Engineer: How does a nanobody grip a surface made largely of greasy helical side chains, bordered by a loop with exposed polar groups? That is the problem at this site on a carrier domain-containing protein from Bacillales.

The target sequence is: MTLDDFRSMVSEISNIPLEKIQNHSSFQEDLGMDSLSMVNLIIEISKRFGLDLGTIQSFEDIKSVENLYRTLTGGRSL

The starting nanobody is: QVQLQESGGGLVQAGGSLRLSCAASGRISSTYAMGWFRQAPGKEREFVAAITLSGGSTKYVDSVKGRFTISRDNSKNTVYLEMNSLKPEDTAVYYCGAKHEEVIGVPLPFFVDYWGQGTQVTVSS

Analyst: All structures here are computed, and each change in binding reflects how a prediction rates the variant's interface, with nothing measured. Numbering is sequential along each chain. Residues from 100 upward belong to the binder's CDR3 loop, and all lower numbers mentioned are the target's.

Engineer: The first round pairs His100Ser with Phe110Gly. His100 rests on Ile43, while Phe110 sits among Ser35, Met38, Val39, Phe59 and Ile62. What happens?

Analyst: The pair is expected to reduce affinity sharply, and no reliable pose emerges. Removing the ring probably empties a hydrophobic pocket, though His100Ser may contribute.

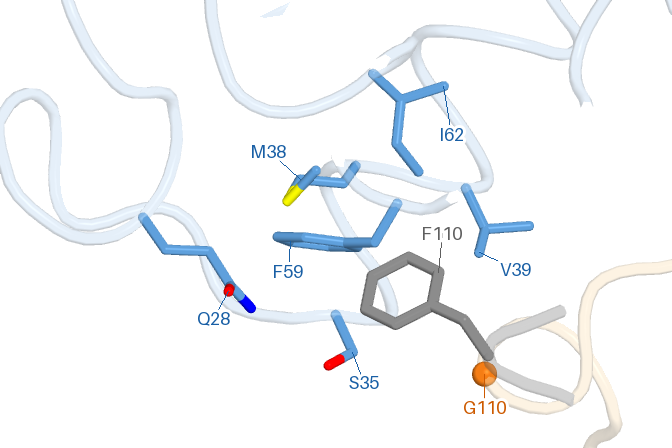
Phe110Gly overlaid on the earlier pose near Met38, Val39, Phe59 and Ile62, with the old side chain gray, the new residue orange and target residues blue. In every panel, a dashed line is a polar contact in that particular model; only those that persist from model to model count as bonds in the text.

Engineer: What about Phe110Arg alone, in that same pocket?

Analyst: Again a large loss of affinity is expected, with no dependable placement of the binder. Arginine has bulk, but its charge is probably costly to bury among nonpolar side chains.

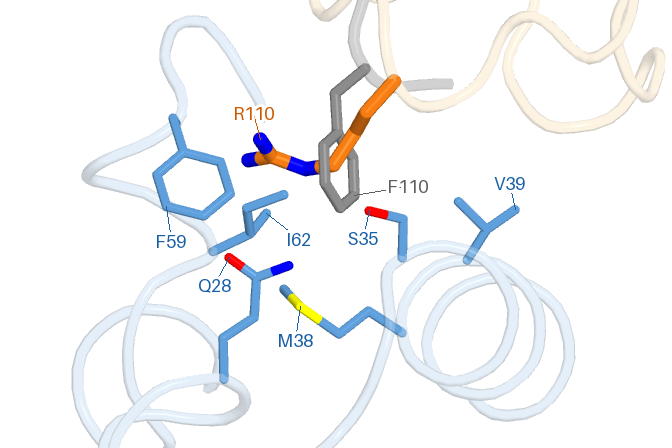
Phe110Arg overlaid on the earlier pose near Met38, Val39, Phe59 and Ile62.

Engineer: Pro107 lies against Gln57 in the target's loop. How does Pro107Asn fare?

Analyst: It is expected to enhance affinity, and it enters the working design. Asn107 has no consistent partner on the target, and Leu108 loses touch with Ile56, so the contacts don't explain the gain.

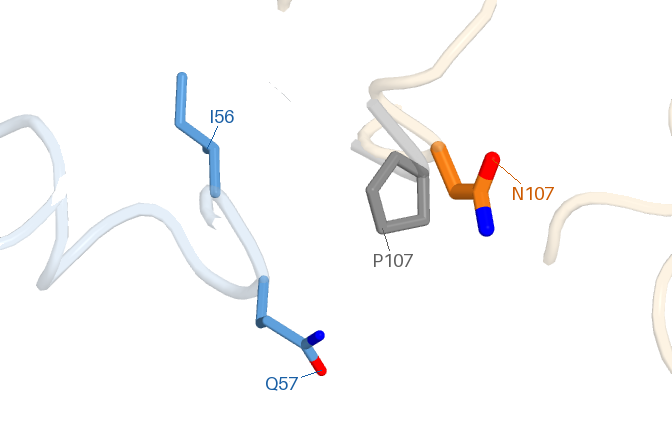
Pro107Asn beside the target's Ile56 and Gln57.

Engineer: Next come Gly105Ser and Asp113Val. Gly105 only grazes Gly54, and Asp113 brushes Leu36.

Analyst: Together they are expected to enhance affinity, so both are kept. Ser105 hydrogen bonds to the backbone of Gly54, while Val113 makes no lasting contact. The new bond may help, as may removing a charge near a leucine, but this round cannot separate them.

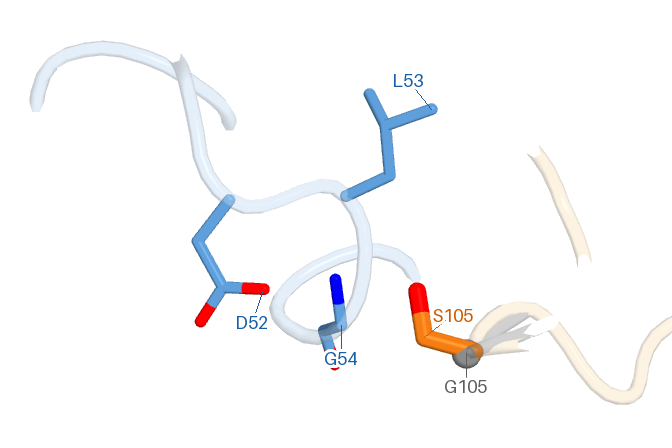
Gly105Ser beside the target's Asp52, Leu53 and Gly54.

Engineer: Now Ser105Met with Val106Phe. Ser105 has that bond to Gly54, and Val106 nestles against Leu53 and Ile56.

Analyst: Expected affinity falls steeply, and the model cannot settle on a pose. Two larger side chains may crowd the target's loop, and methionine also lacks serine's hydroxyl.

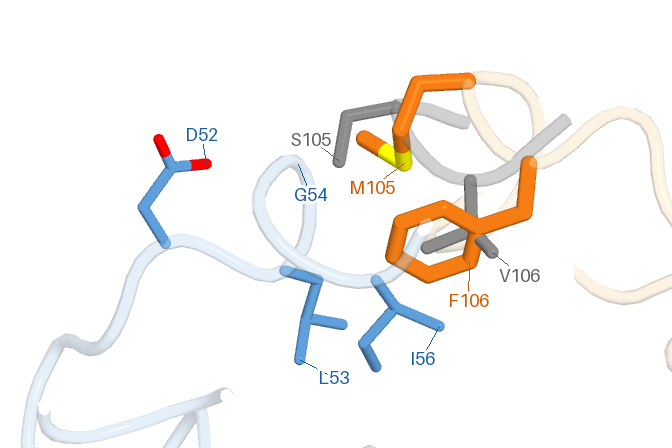
Ser105Met and Val106Phe near the target's Leu53, Gly54 and Ile56.

Engineer: What of Glu102Leu and Val103Tyr? Glu102 touches Ile43 and Lys47, forming a salt bridge with the lysine, and Val103 leans on Ile43.

Analyst: This pair is expected to enhance affinity and joins the working design. Leu102 lies along Lys47. Tyr103 spreads over Val39, Ile42, Ile43 and Leu53 and hydrogen bonds to the backbone of Val39. Meanwhile Ser105 loses its Gly54 bond and Phe111 leaves Val39. Broader hydrophobic burial with a polar anchor plausibly outweighs the lost salt bridge, though the credit belongs to the pair.

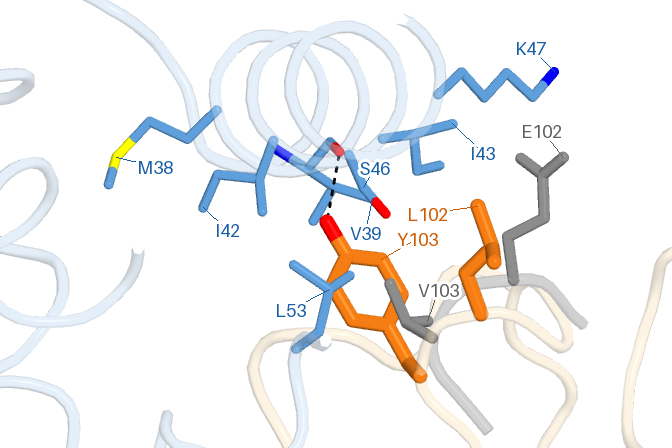
Glu102Leu and Val103Tyr near the target's Val39, Ile42, Ile43, Lys47 and Leu53.

Engineer: Then Tyr103Ser and Phe111Tyr. Tyr103 holds the contacts you just described, and Phe111 meets Ile42, Ile56 and Ile62.

Analyst: The combination is expected to reduce affinity greatly. Ser103 only skims Ile43 and Leu53, without the backbone bond. Tyr111 touches Val39 and Ile42 but gives up Ile56 and Ile62, while Leu102 picks up Ile43. Serine seems too short to cover the patch, and the added hydroxyl at 111 may also be unwelcome.

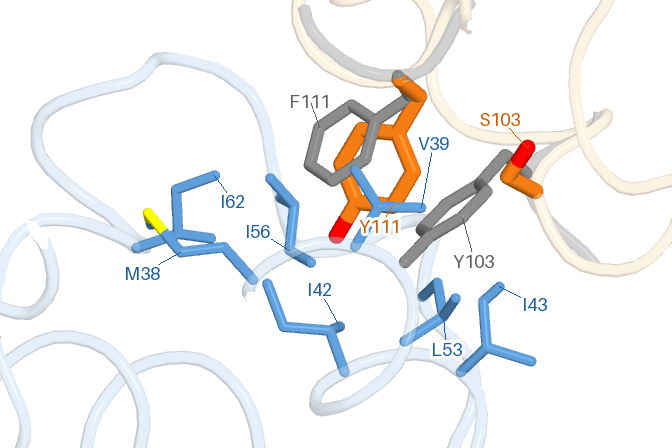
Tyr103Ser and Phe111Tyr near the target's Val39, Ile42, Ile43, Leu53, Ile56 and Ile62.

Engineer: Phe110Trp puts a different aromatic into the pocket where phenylalanine meets Met38, Val39, Phe59 and Ile62. How does that go?

Analyst: It is expected to reduce affinity heavily, leaving no trustworthy pose. Aromatic character alone appears insufficient, perhaps because the larger indole does not fit.

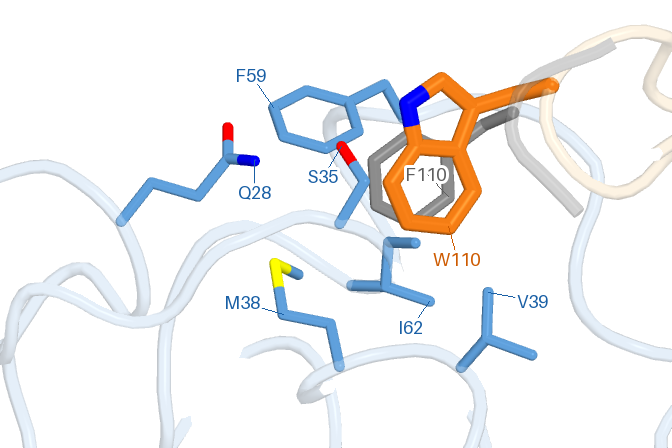
Phe110Trp near the target's Met38, Val39, Phe59 and Ile62.

Engineer: Consider Asn107Pro with Phe111Val. Asn107 has no regular contact, and Phe111 still lies on Ile42, Ile56 and Ile62.

Analyst: An enhancement in affinity is expected, and both substitutions carry forward. Pro107 returns to Gln57, while Val111 merely brushes Val39. The contacts offer little explanation. Since replacing proline helped earlier, either its value depends on its neighbours or the smaller residue at 111 drives the gain, perhaps by leaving room for Tyr103.

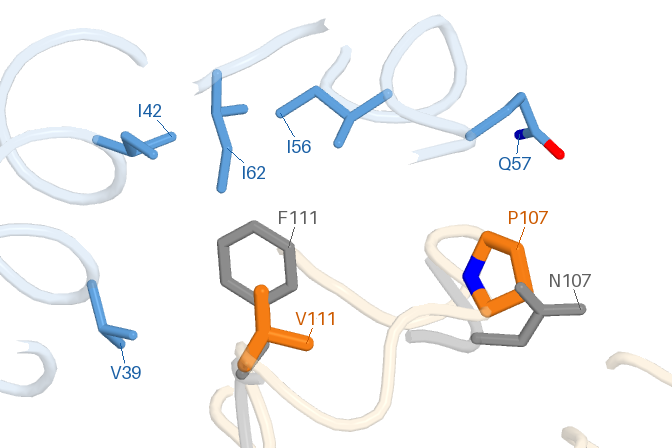
Asn107Pro and Phe111Val near the target's Val39, Ile42, Ile56, Gln57 and Ile62.

Engineer: Leu108 rests against Gln57 and Ser58. What does Leu108Gln do?

Analyst: Expect a large reduction in affinity. Gln108 contacts Phe59 and hydrogen bonds to its backbone, but the whole pose shifts. Tyr103 moves its bond from Val39 to Ser35, His100 trades Ile43 for Val39, and Leu102 leaves Lys47. The new bonds apparently cannot repay the disturbed packing.

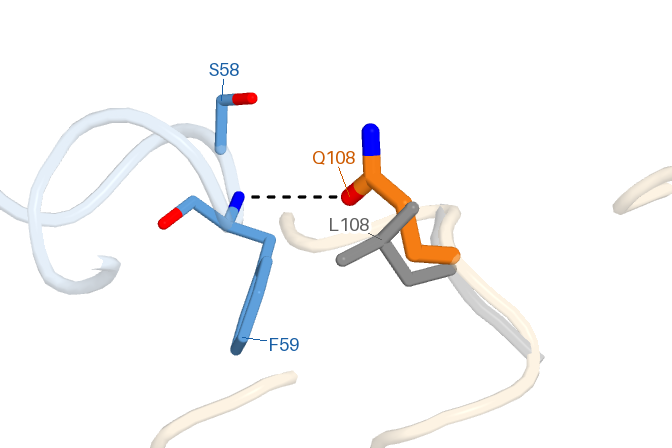
Leu108Gln near the target's Ser58 and Phe59, with the old binder overlaid on the new pose.

Engineer: And Tyr103Leu with Leu108Val? Tyr103 is bonded to Val39 within its hydrophobic patch, and Leu108 is on Gln57 and Ser58.

Analyst: These are expected to reduce affinity. Leu103 keeps only Ile43 and Leu53. Val108 adds Ile56 and Phe59 to leucine's contacts, and Val111 settles onto Val39 as Phe110 leaves it. Losing tyrosine's reach and hydrogen bond is a plausible cause.

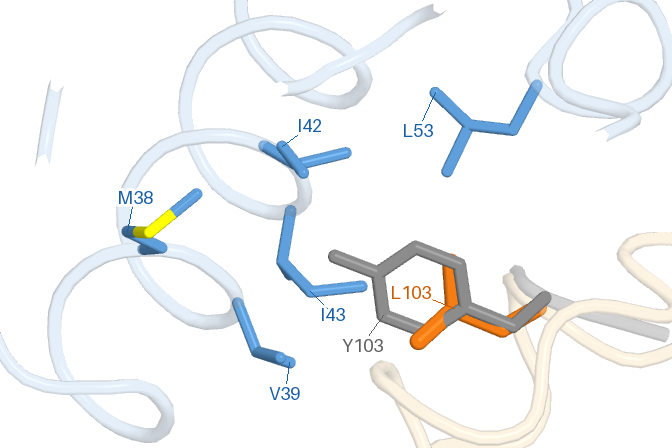
Tyr103Leu near the target's Val39, Ile42, Ile43 and Leu53.

Engineer: Next are Pro107Ile and Val111Met. Proline touches Gln57, and valine just reaches Val39.

Analyst: Affinity is expected to drop severely, with no credible pose. Isoleucine might alter the shape of CDR3, or methionine might fit poorly, but there are no contacts to decide between them.

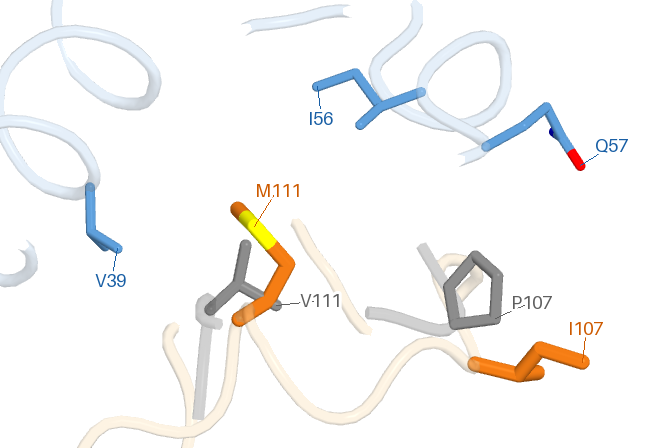
Pro107Ile and Val111Met near the target's Val39, Ile56 and Gln57.

Engineer: What if that proline on Gln57 changes alone, as Pro107Tyr?

Analyst: Expected affinity is essentially unchanged, and the working design keeps proline. Tyr107 finds no stable contact, suggesting that touching Gln57 from this position matters little.

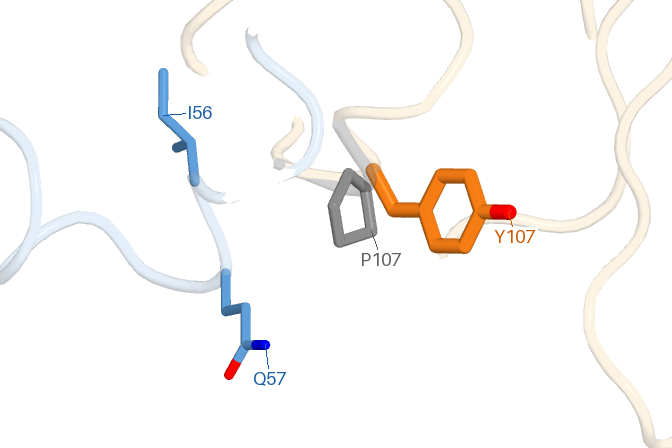
Pro107Tyr beside the target's Ile56 and Gln57.

Engineer: Now Ser105Leu with Val106Phe. At this stage the backbone of Ser105 hydrogen bonds to Gln57, and Val106 remains against Leu53 and Ile56.

Analyst: A major reduction in affinity is expected, and the binder's position becomes uncertain. Crowding is again plausible. Phe106 is common to both such pairs, but each also enlarges 105, so it cannot take the blame alone.

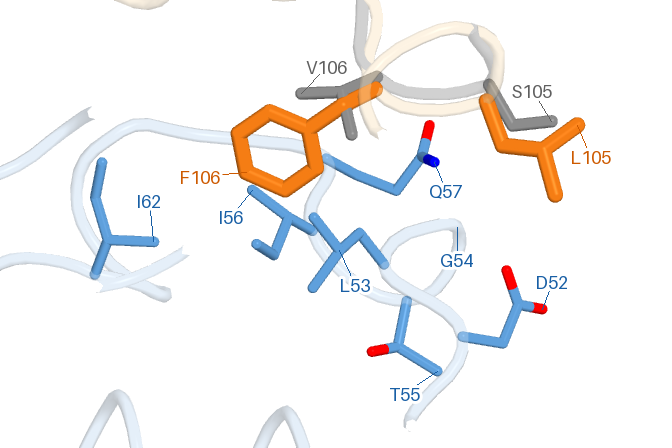
Ser105Leu and Val106Phe overlaid on the earlier pose near Leu53, Gly54, Ile56 and Gln57.

Engineer: How about Tyr103Met and Phe110Gln? Tyr103 has its Val39 bond and surrounding contacts, and Phe110 now touches Gln28 as well as its usual pocket.

Analyst: They are expected to reduce affinity by a wide margin. Met103 covers the same residues as tyrosine but loses the bond, and Gln110 retains only Phe59. Leu108 gains Ile56 and Ile62, and Val111 presses onto Val39, apparently without compensating. The poorly filled pocket is a likely cause, possibly compounded by the missing bond.

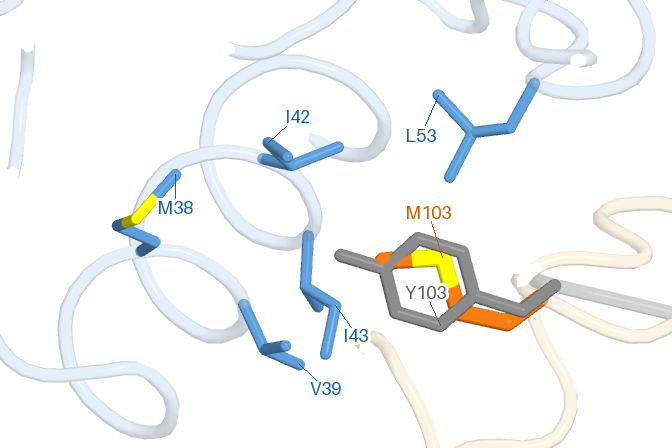
Tyr103Met near the target's Val39, Ile42, Ile43 and Leu53.

Engineer: Take Tyr103Leu by itself, replacing the ring that spans Val39, Ile42, Ile43 and Leu53.

Analyst: That substitution alone is expected to reduce affinity. Leu103 loses Val39, Ile42 and the backbone bond, although Val111 moves onto Val39. This isolates tyrosine's advantage over leucine, which probably combines reach with hydrogen bonding, and it could account for the earlier loss alongside Leu108Val.

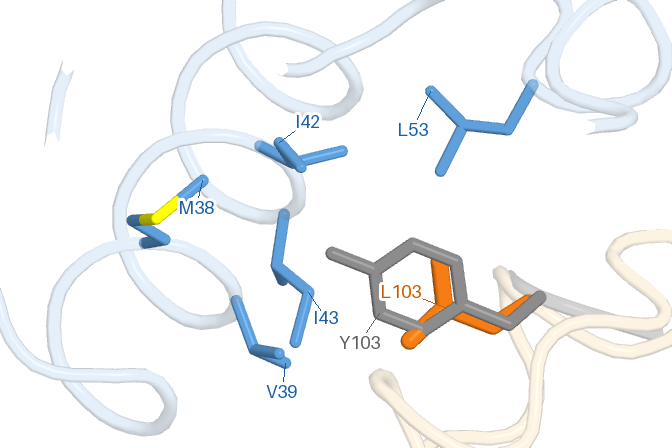
Tyr103Leu near the target's Met38, Val39, Ile42, Ile43 and Leu53.

Engineer: Val113 now lightly touches Leu36 and Val39. What follows from Val113Gln?

Analyst: Affinity is expected to stay about level, so valine remains. Gln113 just grazes Leu36. This position seems peripheral enough to accept either a nonpolar or a neutral polar side chain.

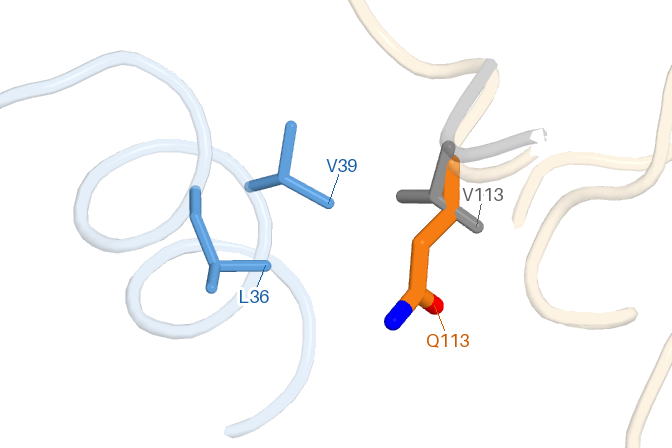
Val113Gln beside the target's Leu36 and Val39.

Engineer: Which design comes out best overall?

Analyst: The working design carrying Glu102Leu, Val103Tyr, Gly105Ser, Phe111Val and Asp113Val, with Pro107 restored. It is expected to enhance affinity greatly over the start, and its predicted interface is confident.

Its sequence is: QVQLQESGGGLVQAGGSLRLSCAASGRISSTYAMGWFRQAPGKEREFVAAITLSGGSTKYVDSVKGRFTISRDNSKNTVYLEMNSLKPEDTAVYYCGAKHELYISVPLPFVVVYWGQGTQVTVSS

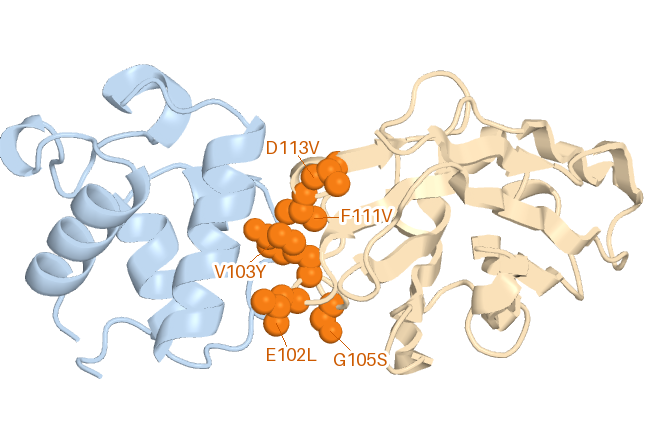
The final complex, with the target pale blue, the binder pale orange and side chains that differ from the start as orange spheres.

Engineer: So what does this target want from a binder?

Analyst: The predictions favor two aromatic anchors on CDR3. Phenylalanine at 110 fills the pocket around the target's Met38, Val39, Phe59 and Ile62. Tyrosine at 103 covers Val39, Ile42, Ile43 and Leu53 while hydrogen bonding to the helix backbone. Around them, His100 rests on Ile43, Leu102 follows Lys47, and small Ser105 and Val106 fit against the target's loop, with nonpolar Leu108 on Gln57 and Ser58. Positions 107 and 113 appear more forgiving, and 111 does not need a ring.

The predictions argue against charge or extra bulk at 110, shortening 103, enlarging 105 and 106 together, and glutamine at 108. They favor close hydrophobic fit, with hydrogen bonds added where that fit is preserved.